Biochemist: A tyrosine sits among methionines and lysines on the helices of our target, a bacterial tetratricopeptide repeat protein. What does a binder need there?

The target sequence is MRYNGFMKRLLILLGLLISTAAFSQQFGAQPSPAEMAKATAELKKFERDYKTAKAAYTKAPKNPKARDKFEEAATKYGHASMESPALPAKVKYRQALRIYREVLKINPNNPVAKKESDMMIAIYKQMGRPIPK

The starting 69-residue minibinder is SLLERILRILRNPKLNPPDKIALLISAYRRVKAARAAAAADDDDDDDEDEEEEVLFELFMEAVFEVLRQ

Computed backbone of the complex, before any changes:
Amino acid sequence: MRYNGFMKRLLILLGLLISTAAFSQQFGAQPSPAEMAKATAELKKFERDYKTAKAAYTKAPKNPKARDKFEEAATKYGHASMESPALPAKVKYRQALRIYREVLKINPNNPVAKKESDMMIAIYKQMGRPIPK
Amino acid sequence: SLLERILRILRNPKLNPPDKIALLISAYRRVKAARAAAAADDDDDDDEDEEEEVLFELFMEAVFEVLRQ
Repeated sequence: MRYNGFMKRLLILLGLLISTAAFSQQFGAQPSPAEMAKATAELKKFERDYKTAKAAYTKAPKNPKARDKFEEAATKYGHASMESPALPAKVKYRQALRIYREVLKINPNNPVAKKESDMMIAIYKQMGRPIPK
Repeated sequence: SLLERILRILRNPKLNPPDKIALLISAYRRVKAARAAAAADDDDDDDEDEEEEVLFELFMEAVFEVLRQ
């Protein structure tokens, strides 16, 4: 099979992917295997804390202590997701925004969740992109 | 190249962070528009979505690199 349009699109996509890899190399150097393992473990710890706090809040939604712990764990996990080298770009920003929205549903005035989600939404809007659900 | 343009913006010491972000967003929109004009000669719109996602992700990483600085 020799469809020229398919080969052109494959080459364009490959060029874009090479550019993203080169960009990552320029601005933080690729993490060593040890640095990547550390980032992965840190992200998993935030994920565990978030899941634990979410489960406790779900069982006792009127308990202010459970609510406060869920907000704290979720904003930490959202921020870590946004900045972690252990997540690909196609995942990190959507995941962070989803988590921040969970926090804002229970506390619309949470300062971290509001500030960082508003910033992310503004960037999506200015770039003319659909805001992730 | 596109990478060279992005790096020129990120490394420009005369630009403050808001100006770097504005230039990156403007560059993204220009490249997106140019790609859309070129794709008018191509009958397959579905494959443009994947290329557009990768283009968006490249510029999004650049914007967040400014915010980390």

Structural biologist: That tyrosine is the target's Y93, and the binder's third helix lies across it. The structures and binding effects are all model predictions, so experiments could disagree. Each design makes paired replacements in the template, meaning the best binder so far.

Biochemist: Are I25L and L58F tolerated without loss of affinity?

Structural biologist: No, predicted affinity falls sharply. In the binder's second helix, L25 keeps isoleucine's contacts with target Q126 and M127. In the third, F58 adds target T20 to S19 and F23. Elsewhere, binder I6 leaves target F23 and binder E52 loses its salt bridge to target R129, so the bulkier ring may unsettle the fit.

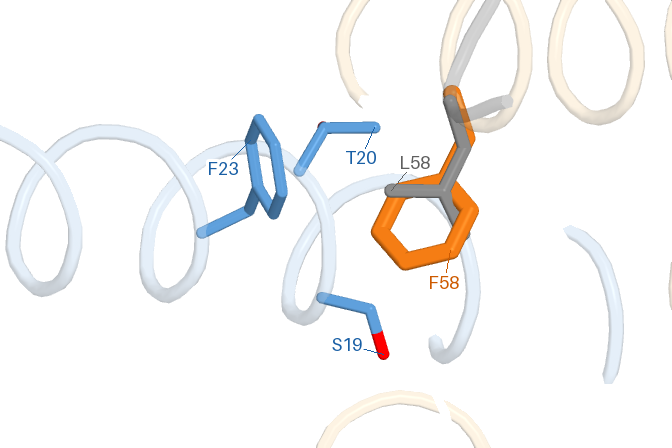
L58F beside target S19, T20 and F23, with the old side chain gray, the new one orange and target residues blue. Throughout, dashed lines are the polar contacts of just the one model drawn; the text counts only contacts that most of the models share.

Biochemist: Give me a call on R11E with E53N: keep, cut, or indifferent?

Structural biologist: Cut; predicted binding is much worse. R11, in the first helix, only grazes target Q26, and glutamate finds no steady partner. N53 reduces a salt bridge with target R129 to a hydrogen bond. The binder shifts, and its L3, I6 and L10 come off target F23.

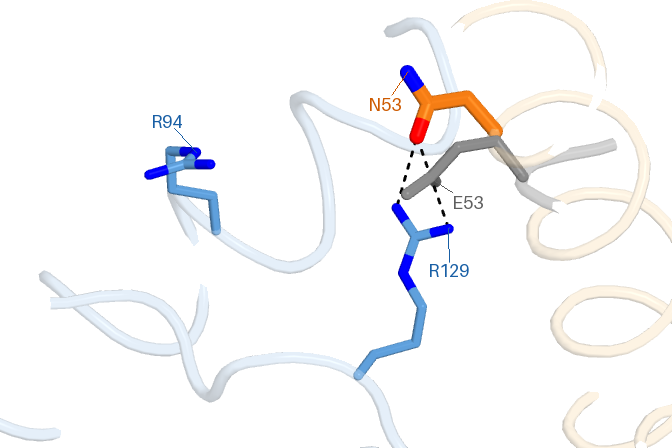
E53N with target R94 and R129.

Biochemist: If D42S and F64H were adopted, would they be worth keeping?

Structural biologist: Yes, predicted binding improves, and this becomes the template. Loop position 42 goes from brushing target R9 to no steady contact. H64 gives up phenylalanine's packing on target M119 and I123, but stays against M82 and Y93 and hydrogen-bonds to E83 and Y93. A polar ring plausibly suits this partly polar patch, though serine may contribute too.

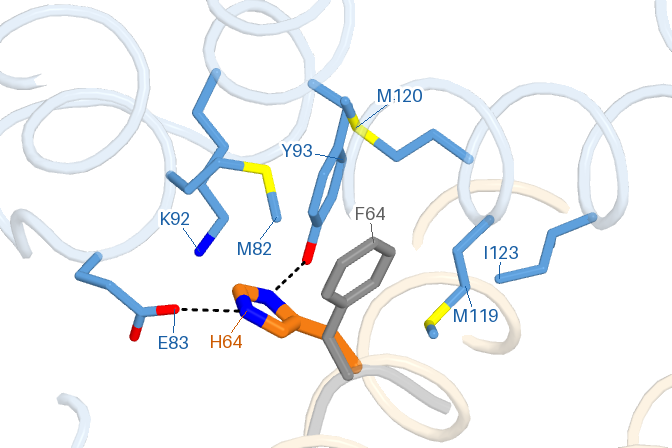
F64H among target M82, E83, K92, Y93, M119, M120 and I123.

Biochemist: Do I6V and E51Q make this binder stickier?

Structural biologist: No, less sticky in the prediction. The smaller V6 still touches target F23. Q51, early in the third helix, trades target I12 for L13, L16 and a hydrogen bond to the R9 backbone. Binder I25 loses target M127, but the contacts offer no clear explanation.

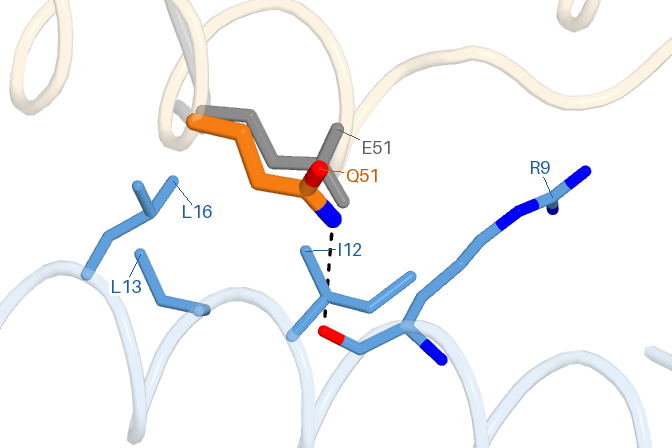
E51Q near target R9, I12, L13 and L16.

Biochemist: Say we engineered in E51Q with E53L. Gain, loss, or no real change?

Structural biologist: A large predicted loss. Q51 moves from target I12 to L13, while L53 hardly reaches target R129. Leucine cannot pair with arginine's charge, and removing that salt bridge again goes with a poorer design, though Q51 may share the blame.

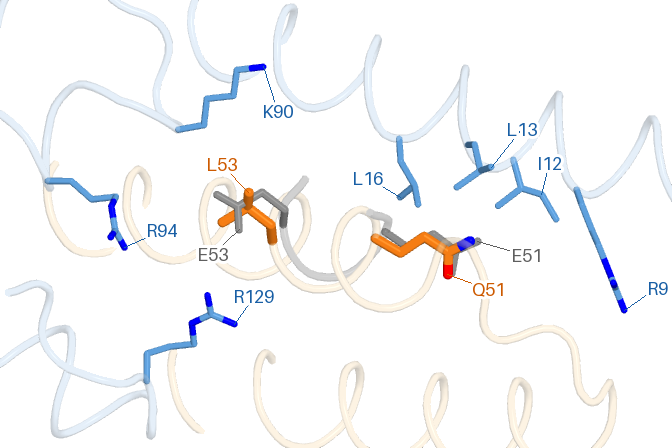
E51Q and E53L with target R9, I12, L13, L16, K90, R94 and R129.

Biochemist: Could V54F and H64A boost binding?

Structural biologist: No, they are expected to reduce it greatly. Despite its size, F54 keeps only target L16 of valine's L16 and L17. A64 has a backbone hydrogen bond to target Y93, but lacks the ring that packs on M82 and Y93 and bonds to E83. Stripping that away is probably costly.

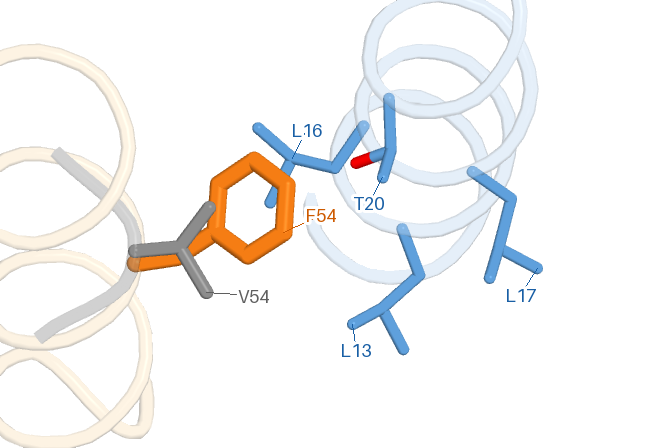
V54F beside target L13, L16, L17 and T20.

Biochemist: Does affinity survive I25T with E61Y?

Structural biologist: No, the predicted loss is severe, and the binder cannot be placed reliably. In the template, I25 rests on target Q126 and M127. E61, midway along the third helix, packs on target F23, A89 and Y93, pairs with K92 and hydrogen-bonds to Y93. Tyrosine may be too bulky there, but I have no trustworthy contacts to check.

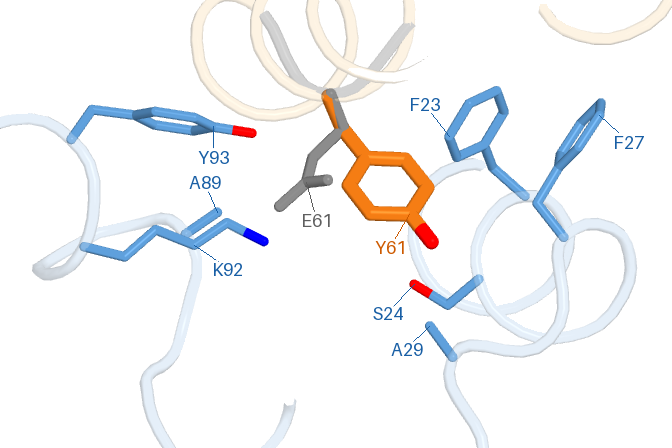
E61Y, overlaid on the template's pose, with target F23, S24, F27, A29, A89, K92 and Y93.

Biochemist: Keep, cut, or indifferent on E52Y with H64L?

Structural biologist: Cut; modelled binding worsens greatly. Y52 surrenders the salt bridge and only skims target R129. L64 packs on target Y93 but loses M82, and it cannot make histidine's hydrogen bonds to E83 and Y93. Both replacements remove polar pairings, so either could be responsible.

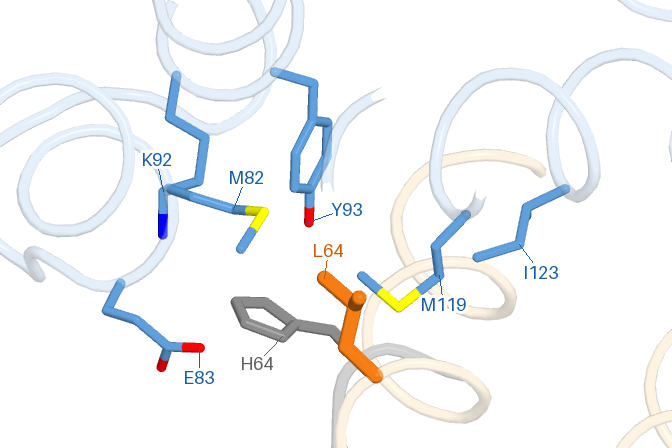
H64L among target M82, E83, K92, Y93, M119 and I123.

Biochemist: Would L58F with R68V be worth adopting?

Structural biologist: No, predicted binding declines steeply. F58 again adds target T20. V68, at the end of the third helix, escapes the like charge of target K92 but forfeits arginine's salt bridge to E83, and binder E61 loses its pairing with K92. Both designs carrying F58 fare badly, which casts suspicion on it without isolating it.

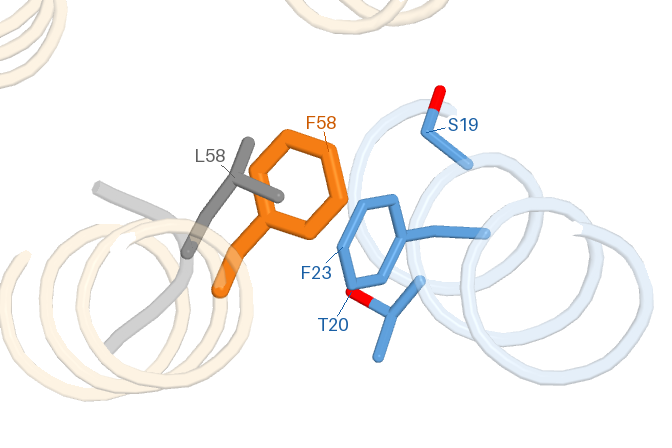
L58F against target S19, T20 and F23.

Biochemist: Is the binder stickier with E61V and A62L?

Structural biologist: No, it is predicted to be far less sticky. V61 scarcely touches target Y93 and abandons F23, A89 and K92. L62 loses alanine's contact with target F23. The binder moves, and its first helix loses contacts with target F23 and F27. Perhaps valine is too short, or leucine too large for alanine's place.

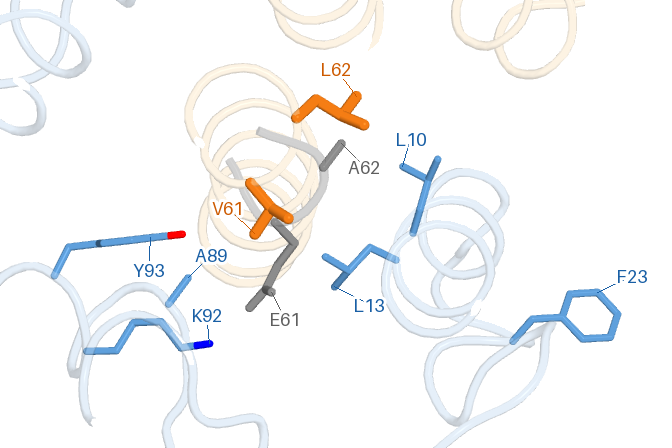
E61V and A62L with target L10, L13, F23, A89, K92 and Y93.

Biochemist: Suppose we build in Y28R and E61F. Gain, loss, or no real change?

Structural biologist: A heavy computed loss, with no dependable binding arrangement. Y28, in the second helix, normally covers target M127, and arginine brings a charge to that greasy contact. Phenylalanine cannot reproduce E61's polar bonds to target K92 and Y93. An aromatic at 61 looks unwelcome again, but that is inference.

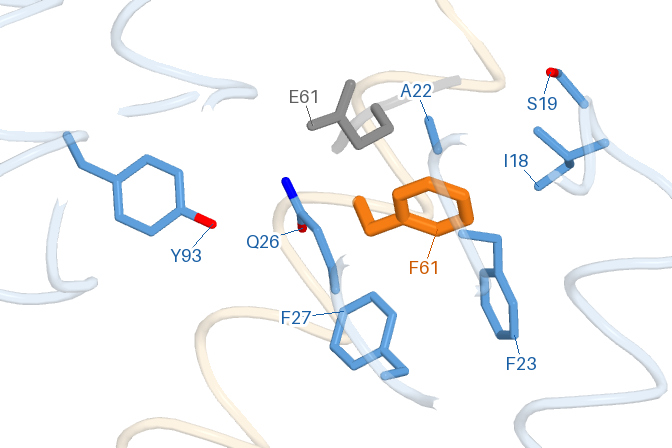
E61F with target I18, S19, A22, F23, Q26, F27 and Y93.

Biochemist: Could E57W and L67Y raise affinity?

Structural biologist: Yes, the model expects a gain, and both enter the template. W57 keeps glutamate's packing on target A89 and K90 and extends to Y93 and Y124. Y67 adds target I123 to leucine's M119. These third-helix rings probably bury more nonpolar surface, outweighing the hydrogen bond that binder E61 loses to target Y93.

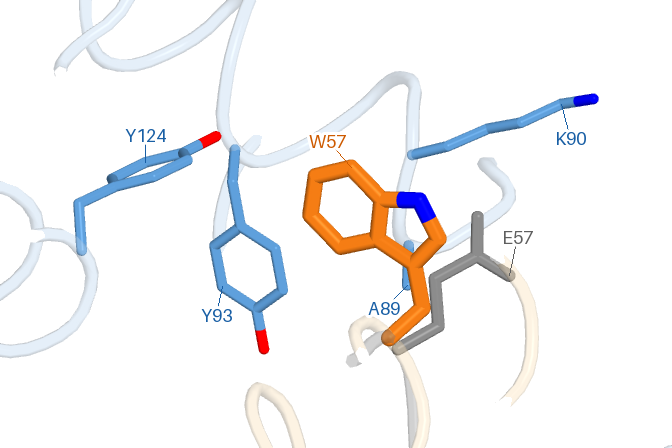
E57W against target A89, K90, Y93 and Y124.

Biochemist: Are I6F and I25S tolerated?

Structural biologist: No, predicted affinity drops a long way. The binder's new F6 loses isoleucine's contact with target F23. S25 hydrogen-bonds to target Q126 but no longer packs on it or on M127, and binder E52 loses target R129. A small polar group may be a poor substitute for that hydrophobic cover.

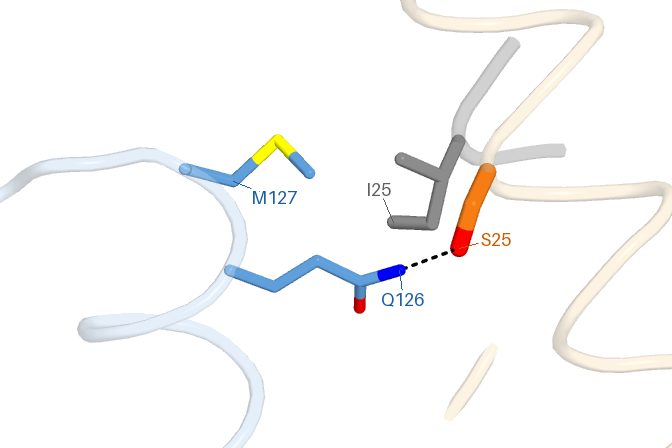
I25S beside target Q126 and M127.

Biochemist: What is your call on D44Y with E53Y?

Structural biologist: Cut; predicted binding worsens. In the loop, D44 barely meets target M1, whereas Y44 packs on target F6 and R9. Y53 exchanges the salt bridge with target R129 for packing on K90. The added surface apparently does not compensate, consistent with the other designs lacking E53.

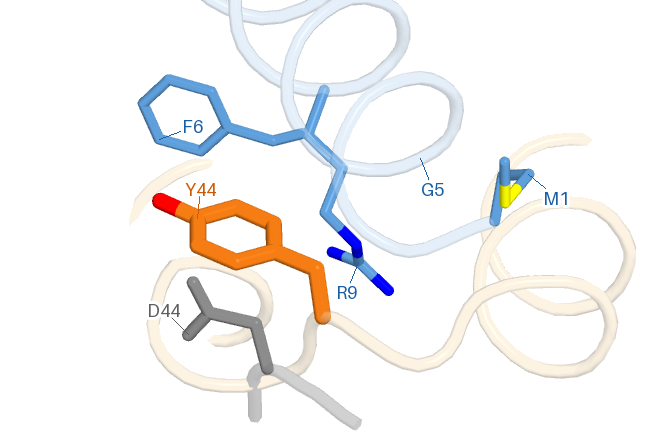
D44Y near target M1, G5, F6 and R9.

Biochemist: If we adopted D47L and Y67Q, would they earn their place?

Structural biologist: No, computed binding declines. L47, at the start of the third helix, adds the target's F6 and L10 to aspartate's contact with R9. Q67 keeps target M119 but lets go of I123, and binder H64 loses M119. Packing here may matter more than packing near the target's N-terminus.

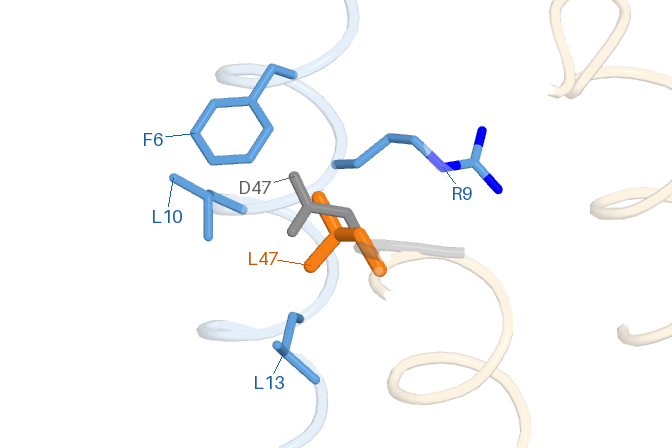
D47L with target F6, R9, L10 and L13.

Biochemist: Do F59Y and E61Q make it stickier?

Structural biologist: No, about equally sticky by prediction, so the template stands. Either ring at 59 only grazes target M127. Q61 still packs on target F23 and A89 but loses Y93 and the K92 salt bridge. That charge pair therefore seems dispensable here, with a similarly shaped polar side chain in place.

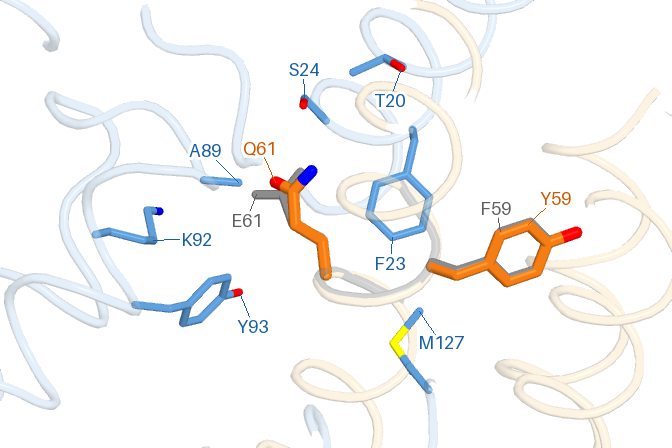
E61Q and F59Y with target T20, F23, S24, A89, K92, Y93 and M127.

Biochemist: Say we introduced L10D and Y67F. Gain, loss, or no change?

Structural biologist: A predicted loss. D10, in the first helix, keeps target F27 but loses F23, while F67 retains tyrosine's packing on target M119 and I123. I suspect the charge placed against an aromatic patch, although the missing hydroxyl could also matter.

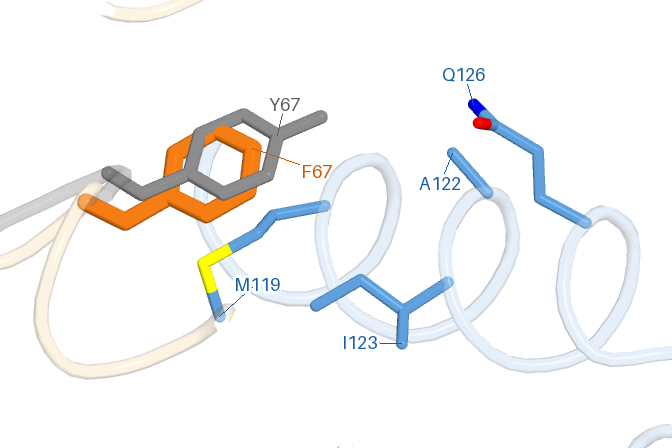
Y67F beside target M119, A122, I123 and Q126.

Biochemist: Could I25L with M60F strengthen binding?

Structural biologist: Yes, predicted binding rises, making this the template. L25 keeps target Q126 but loses M127. F60 retains methionine's contacts with target Y93, I123, Y124 and M127 and adds M120, plausibly filling that hydrophobic hollow better. The binder also shifts, bringing its L3, I6 and A62 onto target F27. I25L appeared earlier in a much poorer design, so its effect may depend on its partner.

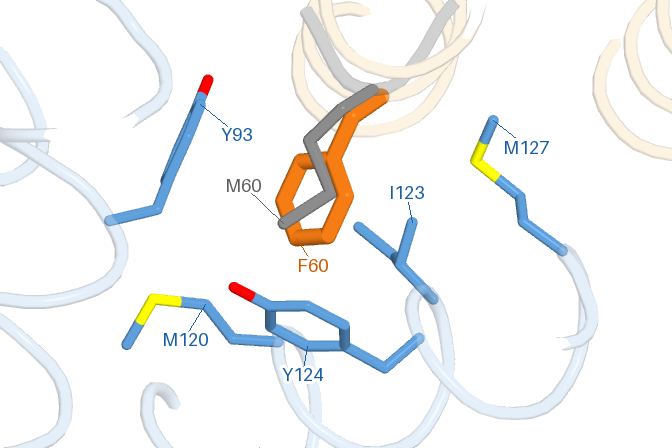
M60F among target Y93, M120, I123, Y124 and M127.

Biochemist: Are R11M and E61R tolerated without loss of affinity?

Structural biologist: Yes, predicted affinity is essentially unchanged, and the template stays. R11 merely brushes target F23, and methionine makes no steady contact. R61 keeps target F27 and A89 but loses Q26, Y93 and the K92 salt bridge. With even the charge reversed, length and flexibility may be what count at 61.

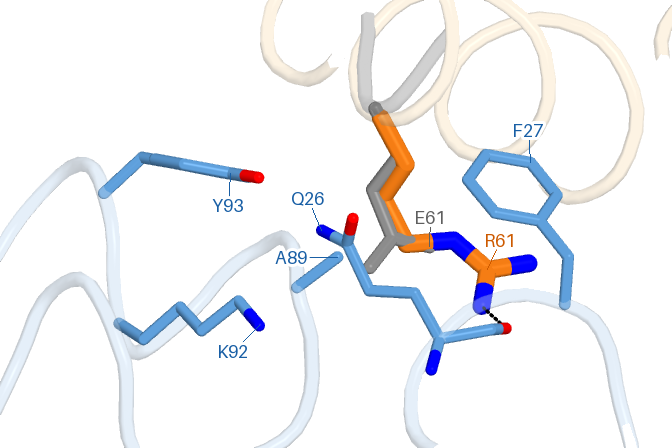
E61R with target Q26, F27, A89, K92 and Y93.

Biochemist: Which design comes out best overall?

Structural biologist: The one carrying I25L, D42S, E57W, M60F, F64H and L67Y. Its interface is confidently modelled, and it is predicted to bind far better than the starting binder.

Its sequence is SLLERILRILRNPKLNPPDKIALLLSAYRRVKAARAAAAADSDDDDDEDEEEEVLFWLFFEAVHEVYRQ

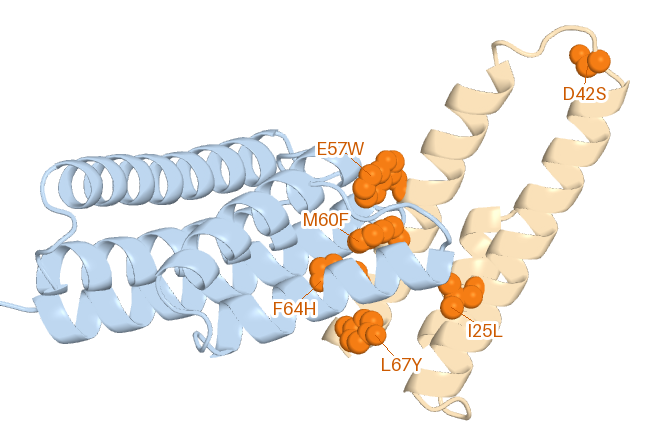
The final complex, with the target pale blue, the binder pale orange and side chains that differ from the start as orange spheres.

Biochemist: So what does this target want from a binder?

Structural biologist: The predictions favor a third helix rich in rings: binder W57, F60 and Y67 over the surface formed by target Y93, M119, M120, I123 and Y124, with H64 hydrogen-bonding to Y93. Around that core, they favor binder E52 and E53 paired with target R129, and binder R68 with target E83. Binder L3, I6, L7 and L10 supply aliphatic cover for target F27, while binder L25 and Y28 rest on target Q126 and M127. Position 61 seems to accept long, flexible polar side chains regardless of charge.

They argue against aromatics or valine at 61, more bulk at 54, 58 or 62, alanine or leucine at 64, small polar residues at 10 or 25, and giving up the glutamates facing target R129. Because every replacement comes with a partner, each preference remains an inference, firmest where several designs agree.